A helical surface that mixes exposed aromatic rings with charged side chains poses a double problem: a binder has to cover the nonpolar patches while leaving the neighboring charges with water or a polar partner. The surface in this case belonged to the regulatory protein RecX from Planctomycetota, and the binder was a nanobody.

Target sequence: MSQNRSAHQDRIIKNYYKNRDAIGVQKAMESVTELYFAEGKKRETLWKRLCSHLEKAGFSEAQIKHLREQDDPALVAEALNKFA

Starting nanobody: EVQLVESGGGLVQAGGSLRLFCAASGFALSNYLVAWLRQAPGKRREWVAYITKSGTTEYADSVRDRFTISRDNAKNTVSLQMNSLKPEDTAIYFCAAVAAQWSTVRGRLELIVHWGQGTQVTVSS

The two are predicted to dock like this:
Amino acid sequence: MSQNRSAHQDRIIKNYYKNRDAIGVQKAMESVTELYFAEGKKRETLWKRLCSHLEKAGFSEAQIKHLREQDDPALVAEALNKFA
Amino acid sequence: EVQLVESGGGLVQAGGSLRLFCAASGFALSNYLVAWLRQAPGKRREWVAYITKSGTTEYADSVRDRFTISRDNAKNTVSLQMNSLKPEDTAIYFCAAVAAQWSTVRGRLELIVHWGQGTQVTVSS
Repeated sequence: MSQNRSAHQDRIIKNYYKNRDAIGVQKAMESVTELYFAEGKKRETLWKRLCSHLEKAGFSEAQIKHLREQDDPALVAEALNKFA
Repeated sequence: EVQLVESGGGLVQAGGSLRLFCAASGFALSNYLVAWLRQAPGKRREWVAYITKSGTTEYADSVRDRFTISRDNAKNTVSLQMNSLKPEDTAIYFCAAVAAQWSTVRGRLELIVHWGQGTQVTVSS
């Protein structure tokens, strides 16, 4: 069962990279893990980077503004899953 | 079964050094960003440093150039070398790990977070 899910995971990852903005989605996920703990100026820099990646991944300006206002990396991860 | 356990804390004189270790059991740290955070008496928990799964390191300004985070994936550990310690470094130090991983139960990518219990560091003047 887990082997089938691993192949499924690989297919999902490949589909993200085939989308117009697959690089943006990958970069967004990487930024989310850094953002989880970062504080102060580093957190602000990471948010700017994440917002750029979300735009490239196809998120609307309104969606990005909402996520930025919530300032919660777990909600960003959830939004990325729904986008796929 | 899944655990992060900190060790290496203790009492040290100002100007001294300590090395903290964070050891994982039940999962592999190699796929995780690992961070150290600390909480001093009467203060909120604050970020100290992190190391990404690729080895990129970042530090809070208050510890930059004094602390060094490193990982040893073969031993499934992350360490924090703390040099030139000051009394204001006195705190409980926590290790934490975060990754975006596929959840078999939910069939989707999830943000998985693990926390250690903390280890006390006390710096006397």

All structures were predicted, and the effect of each substitution was judged by calculation, with nothing measured. Residues are numbered sequentially along each chain, not by an antibody scheme. Substitutions were made only in the binder, and each variant was compared with the working design, the best sequence up to that point.

The first variant carried L111F in CDR3, where the leucine lay against target Val32, Tyr36, Ala74 and Ala77. The substitution was predicted to be deleterious. The phenylalanine reached target Thr33 but lost Ala74, suggesting that a flat, rigid ring fitted this patch less well than a branched aliphatic chain.

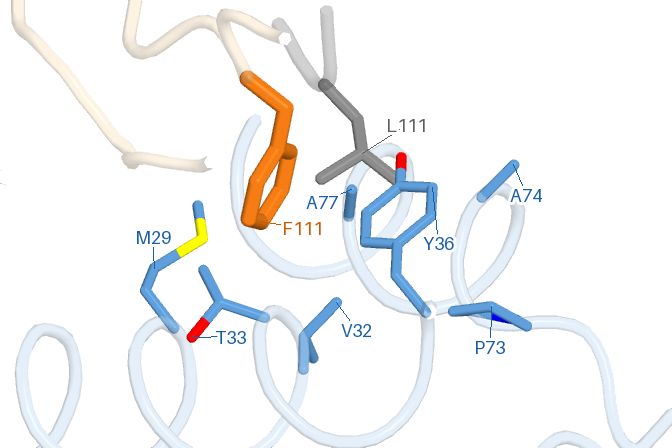
L111F beside target Val32, Tyr36, Ala74 and Ala77, with the old side chain in gray, the new one in orange and target residues in blue. In every panel, a dashed line is a polar contact in that particular model; some don't hold up in repeat predictions, and the text doesn't count them.

V98A+T104P+L111F combined that substitution with two more in CDR3. Binder Val98 had touched target Thr33, Tyr36 and Phe37, while Thr104 had no stable partner. The combination was predicted to be neutral and was not kept. The nanobody shifted, leaving Ala98 on target Phe37, Phe111 on Val32, Thr33 and Tyr36, and Pro104 unengaged. One or both additions may have offset the cost of the phenylalanine.

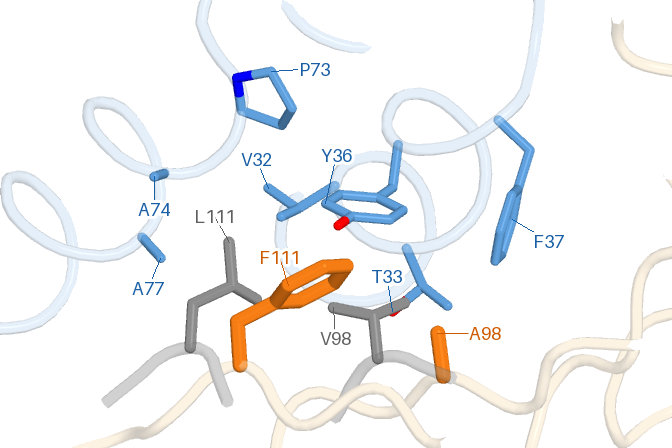
V98A and L111F near target Val32, Thr33, Tyr36 and Phe37.

In L33V+E110V+L111F, the phenylalanine was accompanied by changes at CDR1 Leu33, which rested on target Thr33, Glu34 and Phe37, and at CDR3 Glu110, which made no lasting contact. This variant was strongly disfavored by the calculation. It could not be placed reliably on the target, so its contacts were unknown. Shortening Leu33 was one plausible cause.

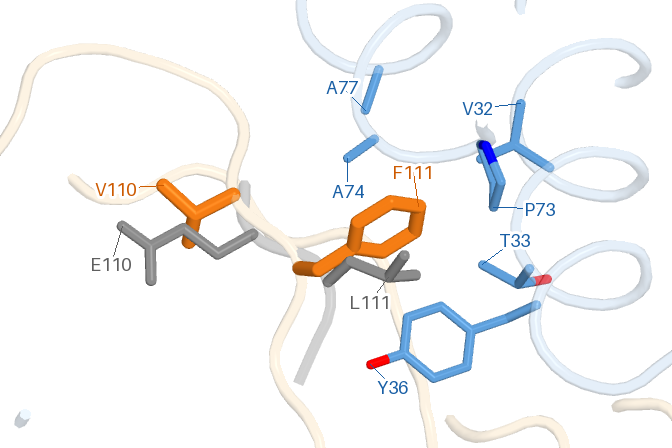
E110V and L111F with target Val32, Tyr36, Ala74 and Ala77.

L33A+W102F+G107N cut binder Leu33 back to a methyl group and altered two CDR3 residues: Trp102, which touched target Gln9 and Ile12, and Gly107, which had no regular partner. It was predicted to be very harmful. None of the new residues held a contact, and framework Trp47 and Trp115 came away from target Lys42 and Phe37, respectively. Removing nonpolar bulk may have unsettled the wider interface.

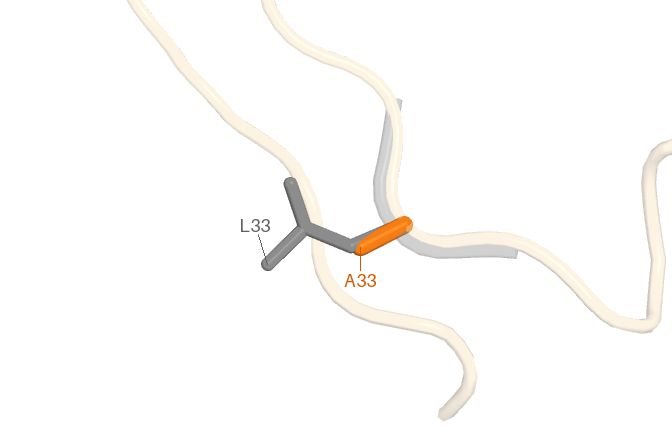
L33A, with the earlier binder superimposed on the new pose and no target residue near enough to draw.

T104E put a negative charge at a CDR3 position where threonine had made no persistent contact. It was predicted to be harmless, though no improvement, and was not retained. The glutamate found no steady partner either, which probably explained the indifference.

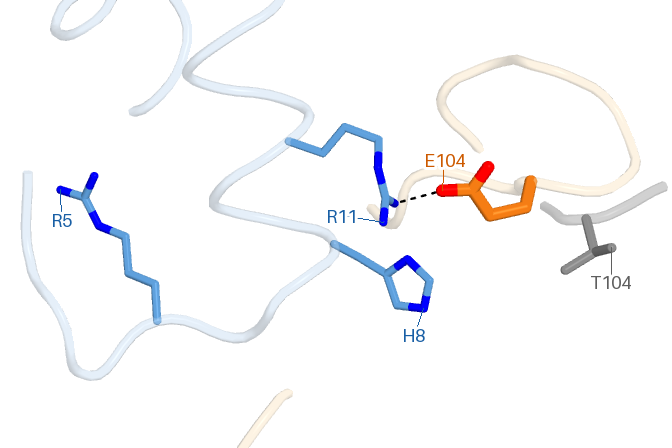
T104E with target Arg5, His8 and Arg11.

L33N+A99Y replaced binder Leu33 with a polar amide and enlarged CDR3 Ala99, which had only grazed target Thr33. The pair was predicted to be severely damaging, and no dependable model of the complex emerged. Asparagine may have been a poor neighbor for target Phe37, or tyrosine may have crowded the helix; the two effects could not be separated.

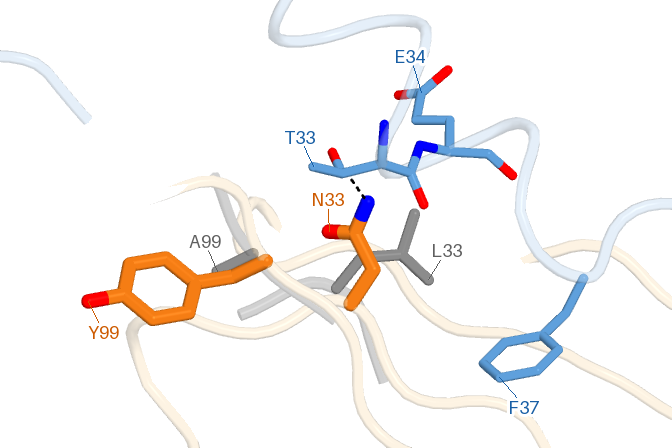
L33N+A99Y beside target Thr33, Glu34 and Phe37.

A28T+V98A changed CDR1 Ala28, which lay outside the contact surface, and again trimmed the valine that met target Thr33, Tyr36 and Phe37. The variant was predicted to be beneficial and became the working design. Thr28 remained unengaged, while Ala98 kept target Thr33 and Phe37 and released Tyr36. A smaller side chain may have let the loop settle more comfortably, although a contribution from Thr28 could not be excluded.

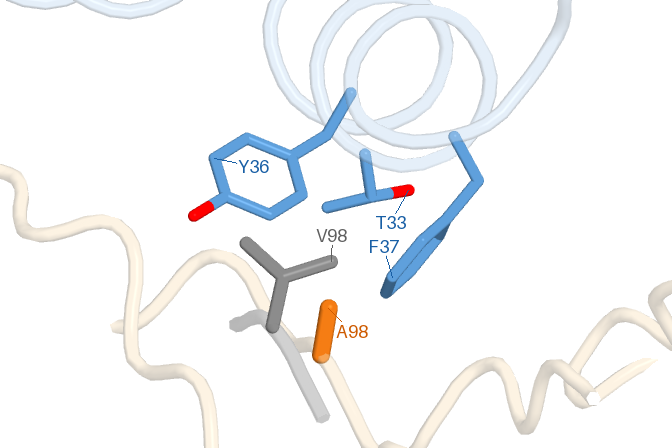
V98A next to target Thr33, Tyr36 and Phe37.

Y50L+A96S+R108F touched three kinds of interaction. CDR2 Tyr50 hydrogen-bonded to target Glu34, while in CDR3 Ala96 sat against target Phe37 and Arg108 formed a salt bridge with target Glu78. The set was predicted to diminish binding sharply, and the nanobody's position became uncertain. Each replacement removed chemistry suited to its partner (a hydroxyl, a nonpolar surface, a positive charge), so any of them could have contributed.

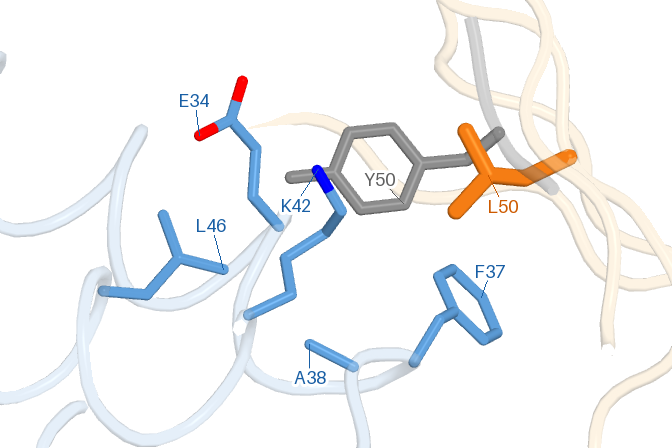
Y50L among target Glu34, Phe37, Lys42 and Leu46.

A100V enlarged a CDR3 alanine whose only partner was target Met29. It was predicted to boost binding and was carried forward. The valine spanned target Met29, Val32 and Ala77, apparently filling a nonpolar space between two helices. Binder Trp102 also gained target Ala84 and binder Leu109 gained Leu80, although the backbone hydrogen bond between binder Trp47 and target Glu39 was lost.

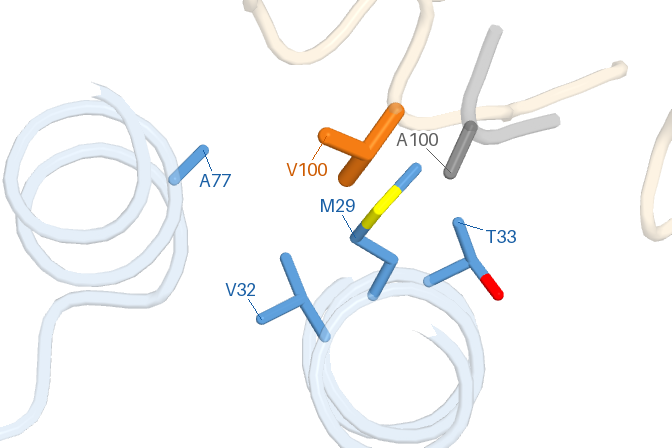
A100V with target Met29, Val32, Thr33 and Ala77.

V100S+L111V made that valine polar and shortened binder Leu111, then in contact with target Val32, Tyr36 and Ala74. The calculation disfavored the pair. Ser100 kept target Met29 and hydrogen-bonded to Thr33 but gave up Val32 and Ala77, and Val111 reached only Tyr36. The new hydrogen bond seemed insufficient to repay the lost packing. Binder Glu46 also came near target Glu39, a possible source of repulsion.

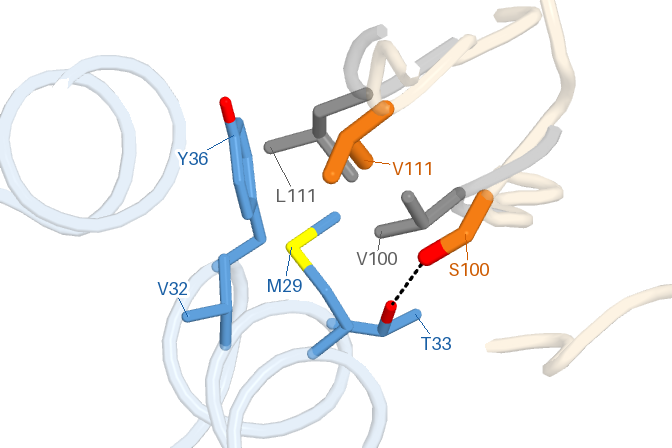
V100S+L111V near target Met29, Val32, Thr33 and Tyr36, with the earlier binder overlaid on the new pose.

L111F was then tried alone in the updated background, with the leucine still covering target Val32, Tyr36 and Ala74. It was again predicted to be harmful. As before, the ring exchanged target Ala74 for Thr33, so the nearby CDR3 changes had apparently not relieved the mismatch in shape.

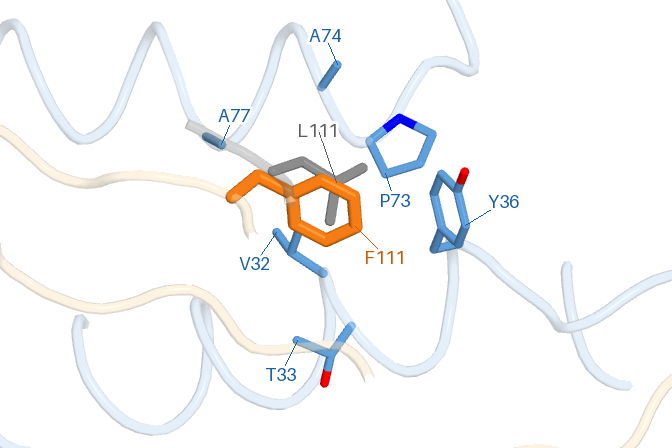
L111F among target Val32, Thr33, Tyr36 and Ala74.

K53A+A99G+V105R involved only marginal positions. CDR2 Lys53 brushed target Glu30, and in CDR3 Ala99 brushed target Thr33 while Val105 had no consistent contact. The variant was predicted to be advantageous, and all three substitutions were kept. The new residues were no more engaged than the old, but binder Thr52 now packed against and hydrogen-bonded to target Glu30, and binder Tyr50 met target Lys42. Binder Trp47 and Trp102 lost target Glu39 and Ala84, respectively. The gain appeared indirect, perhaps through closer seating of CDR2, and could not be assigned to one substitution.

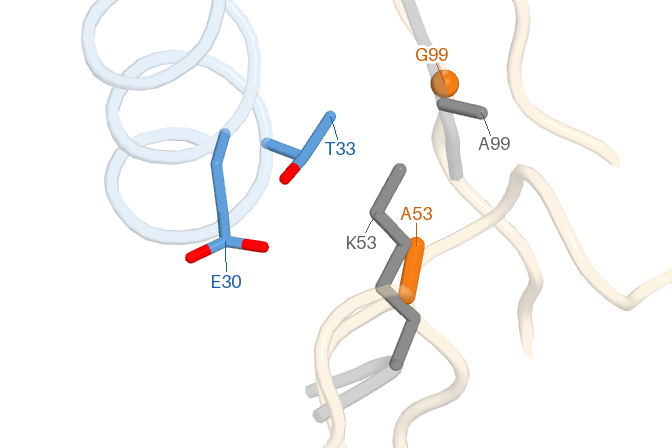
K53A and A99G with target Glu30 and Thr33.

A98T+L109T introduced two threonines into CDR3. Ala98 had touched target Thr33 and Phe37, and Leu109 had lain along target Leu80, Asn81 and Ala84, with a backbone hydrogen bond to Asn81. The result was predicted to be highly deleterious. Thr109 scarcely reached Asn81, while Thr98 contacted target Tyr36 as valine once had. The recently gained CDR2 contacts also vanished. Lost nonpolar cover at 109 and renewed bulk at 98 were both plausible causes.

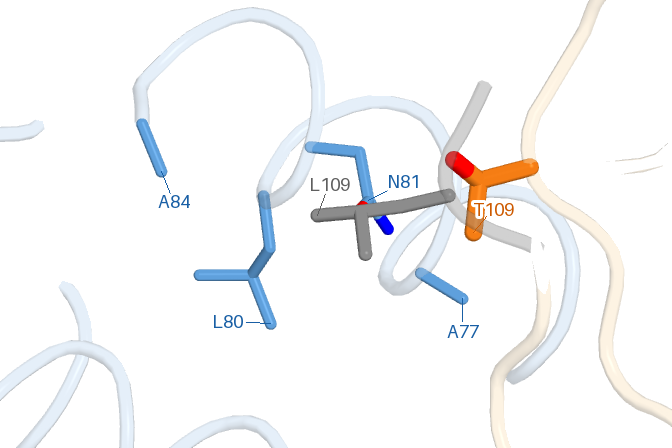
L109T beside target Ala77, Leu80, Asn81 and Ala84.

Y50I replaced the CDR2 tyrosine that hydrogen-bonded to target Glu34 and leaned on both Glu34 and Lys42. It was predicted to diminish binding. Isoleucine held no contact, binder Glu58 ended up near the like charge of target Glu34, and binder Arg44 and Thr52 lost their links to target Glu39 and Glu30. The tyrosine's reach and hydroxyl probably both mattered in this charged region.

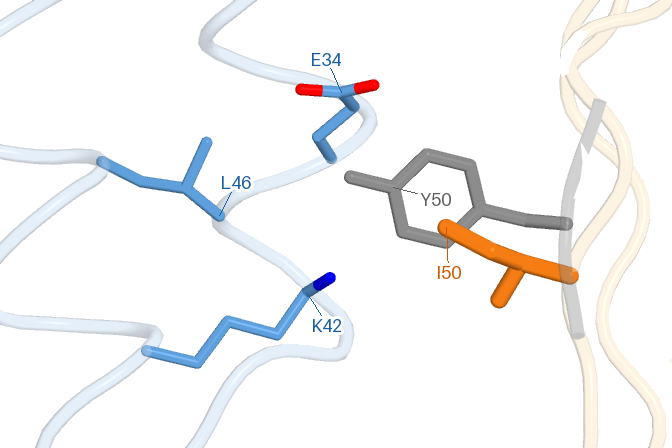
Y50I with target Glu34, Lys42 and Leu46.

L33F+A96V enlarged two binder residues that both bordered target Phe37, with Leu33 also meeting Thr33 and Glu34. The calculation disfavored it heavily and gave no trustworthy arrangement of the two proteins. Overfilling the space around Phe37 was a reasonable guess, with no contacts available to confirm it.

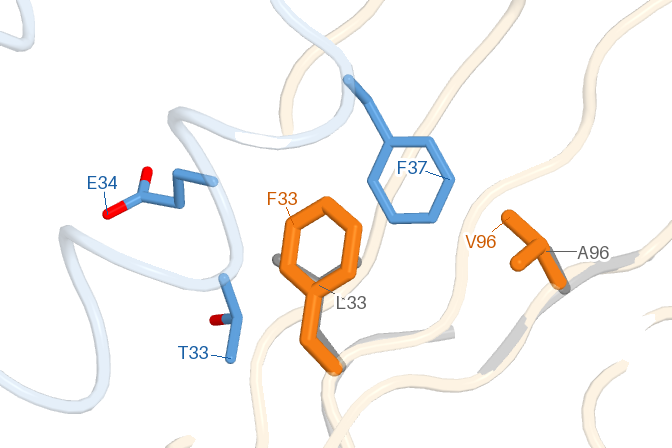
L33F+A96V, superimposed on the earlier design's pose, with target Thr33, Glu34 and Phe37.

A53V+L109M+L111W altered binder Ala53, at the fringe of target Glu30, and two CDR3 leucines. Leu109 covered target Leu80, Asn81 and Ala84, and Leu111 covered target Val32, Tyr36, Pro73 and Ala74. The variant was predicted to be very damaging. Trp111 stayed on its patch, exchanging Pro73 for Ala77, but Met109 only skimmed Asn81. Binder Trp47 gained contacts around target Phe37, while Tyr50 and Thr52 lost target Lys42 and Glu30. The larger side chains may have tilted the nanobody.

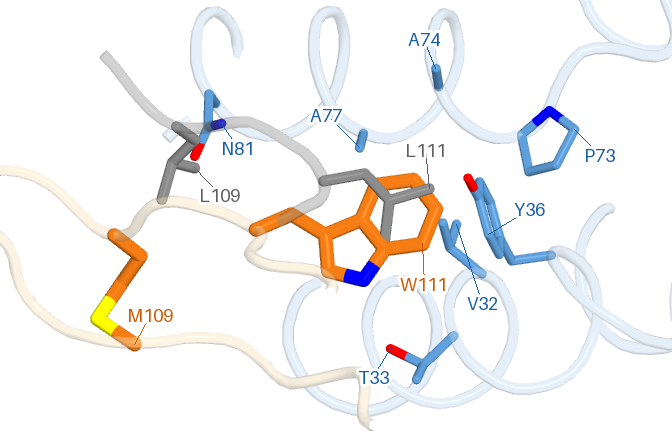
L109M and L111W near target Val32, Tyr36, Ala77 and Asn81.

L109V shortened only the leucine lying along target Leu80, Asn81 and Ala84. It was predicted to be deleterious. Valine preserved the backbone hydrogen bond to Asn81 but left that packing site for target Tyr16, and binder Val100 and Trp102 also picked up contacts in the target's N-terminal region. These apparently did not compensate, suggesting that leucine's length was useful against the C-terminal helix.

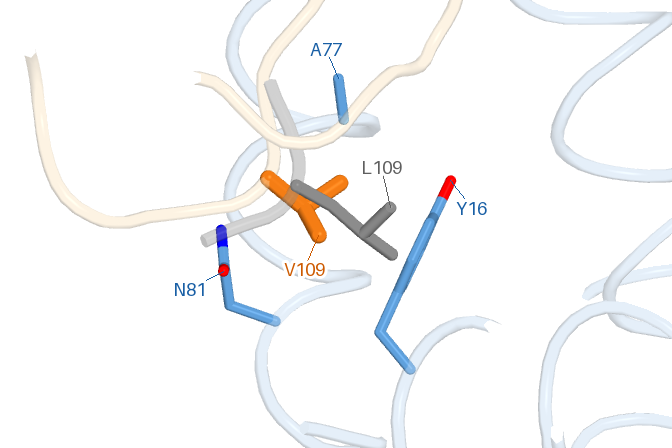
L109V with target Tyr16, Ala77 and Asn81, the earlier binder overlaid on the new pose.

A53K+A98V+V100A restored three starting residues. Ala53 had been just within reach of target Glu30, Ala98 had touched target Thr33 and Phe37, and Val100 had bridged target Met29, Val32 and Ala77. The reversion was predicted to diminish binding greatly. Lys53 formed a salt bridge with Glu30, yet binder Thr52 lost its hold on that glutamate. Val98 met target Tyr36 again, and Ala100 kept only Met29. An added ion pair seemingly could not make up for the poorer fit.

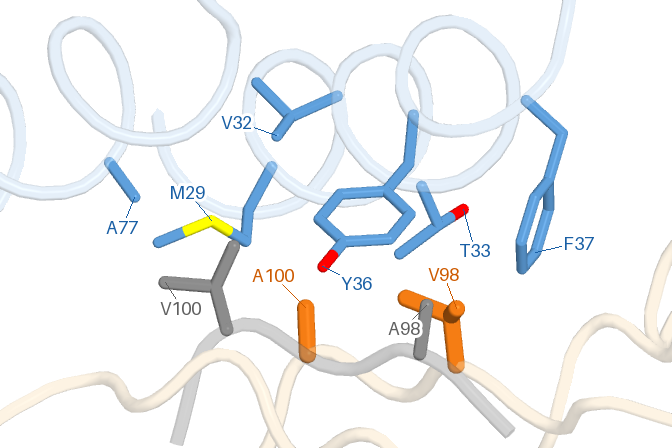
A98V and V100A among target Met29, Val32, Tyr36, Phe37 and Ala77.

The best design overall was therefore A28T+K53A+V98A+A99G+A100V+V105R. The calculation strongly favored it over the starting nanobody, and its interface was modelled with confidence.

Final nanobody: EVQLVESGGGLVQAGGSLRLFCAASGFTLSNYLVAWLRQAPGKRREWVAYITASGTTEYADSVRDRFTISRDNAKNTVSLQMNSLKPEDTAIYFCAAAGVQWSTRRGRLELIVHWGQGTQVTVSS

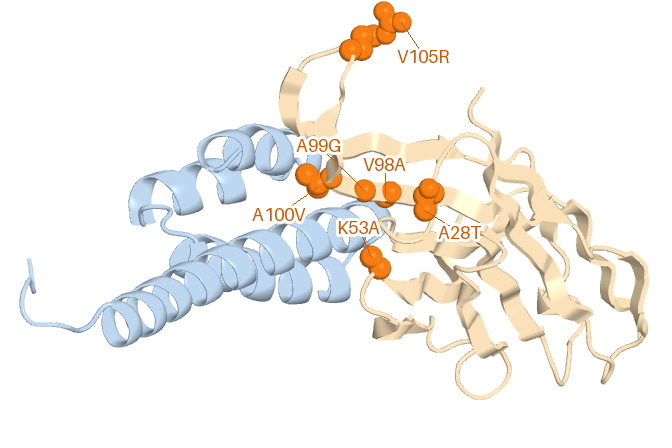
The final complex, with the target in pale blue, the binder in pale orange and the side chains that differ from the start as orange spheres.

Taken together, the predictions favored a closely fitted nonpolar cradle for target Phe37, built from binder Leu33, Ala35, Leu37, Ala96, Ala98 and Trp115. Every variant that altered Leu33 or Ala96 fared much worse, and alanine appeared preferable to a branched residue at 98, although none of these positions was changed alone. Single substitutions gave firmer support for aliphatic side chains of particular sizes in CDR3: valine at 100 against target Met29, Val32 and Ala77, leucine at 109 along target Leu80 to Ala84, and leucine at 111 against target Val32, Tyr36 and Ala74.

Around that core, the favored design gave the target's charges polar partners. Binder Tyr50 hydrogen-bonded to target Glu34, and binder Thr52 and Ser54 to target Glu30, while binder Arg44, Glu58 and Arg108 paired with target Glu39, Lys42 and Glu78. Of these, only Tyr50 was tested individually. The predictions argued against aromatic rings at 111, shorter or polar residues at 100 and 109, an aliphatic replacement for Tyr50, and trading well-fitted packing for an extra hydrogen bond or salt bridge.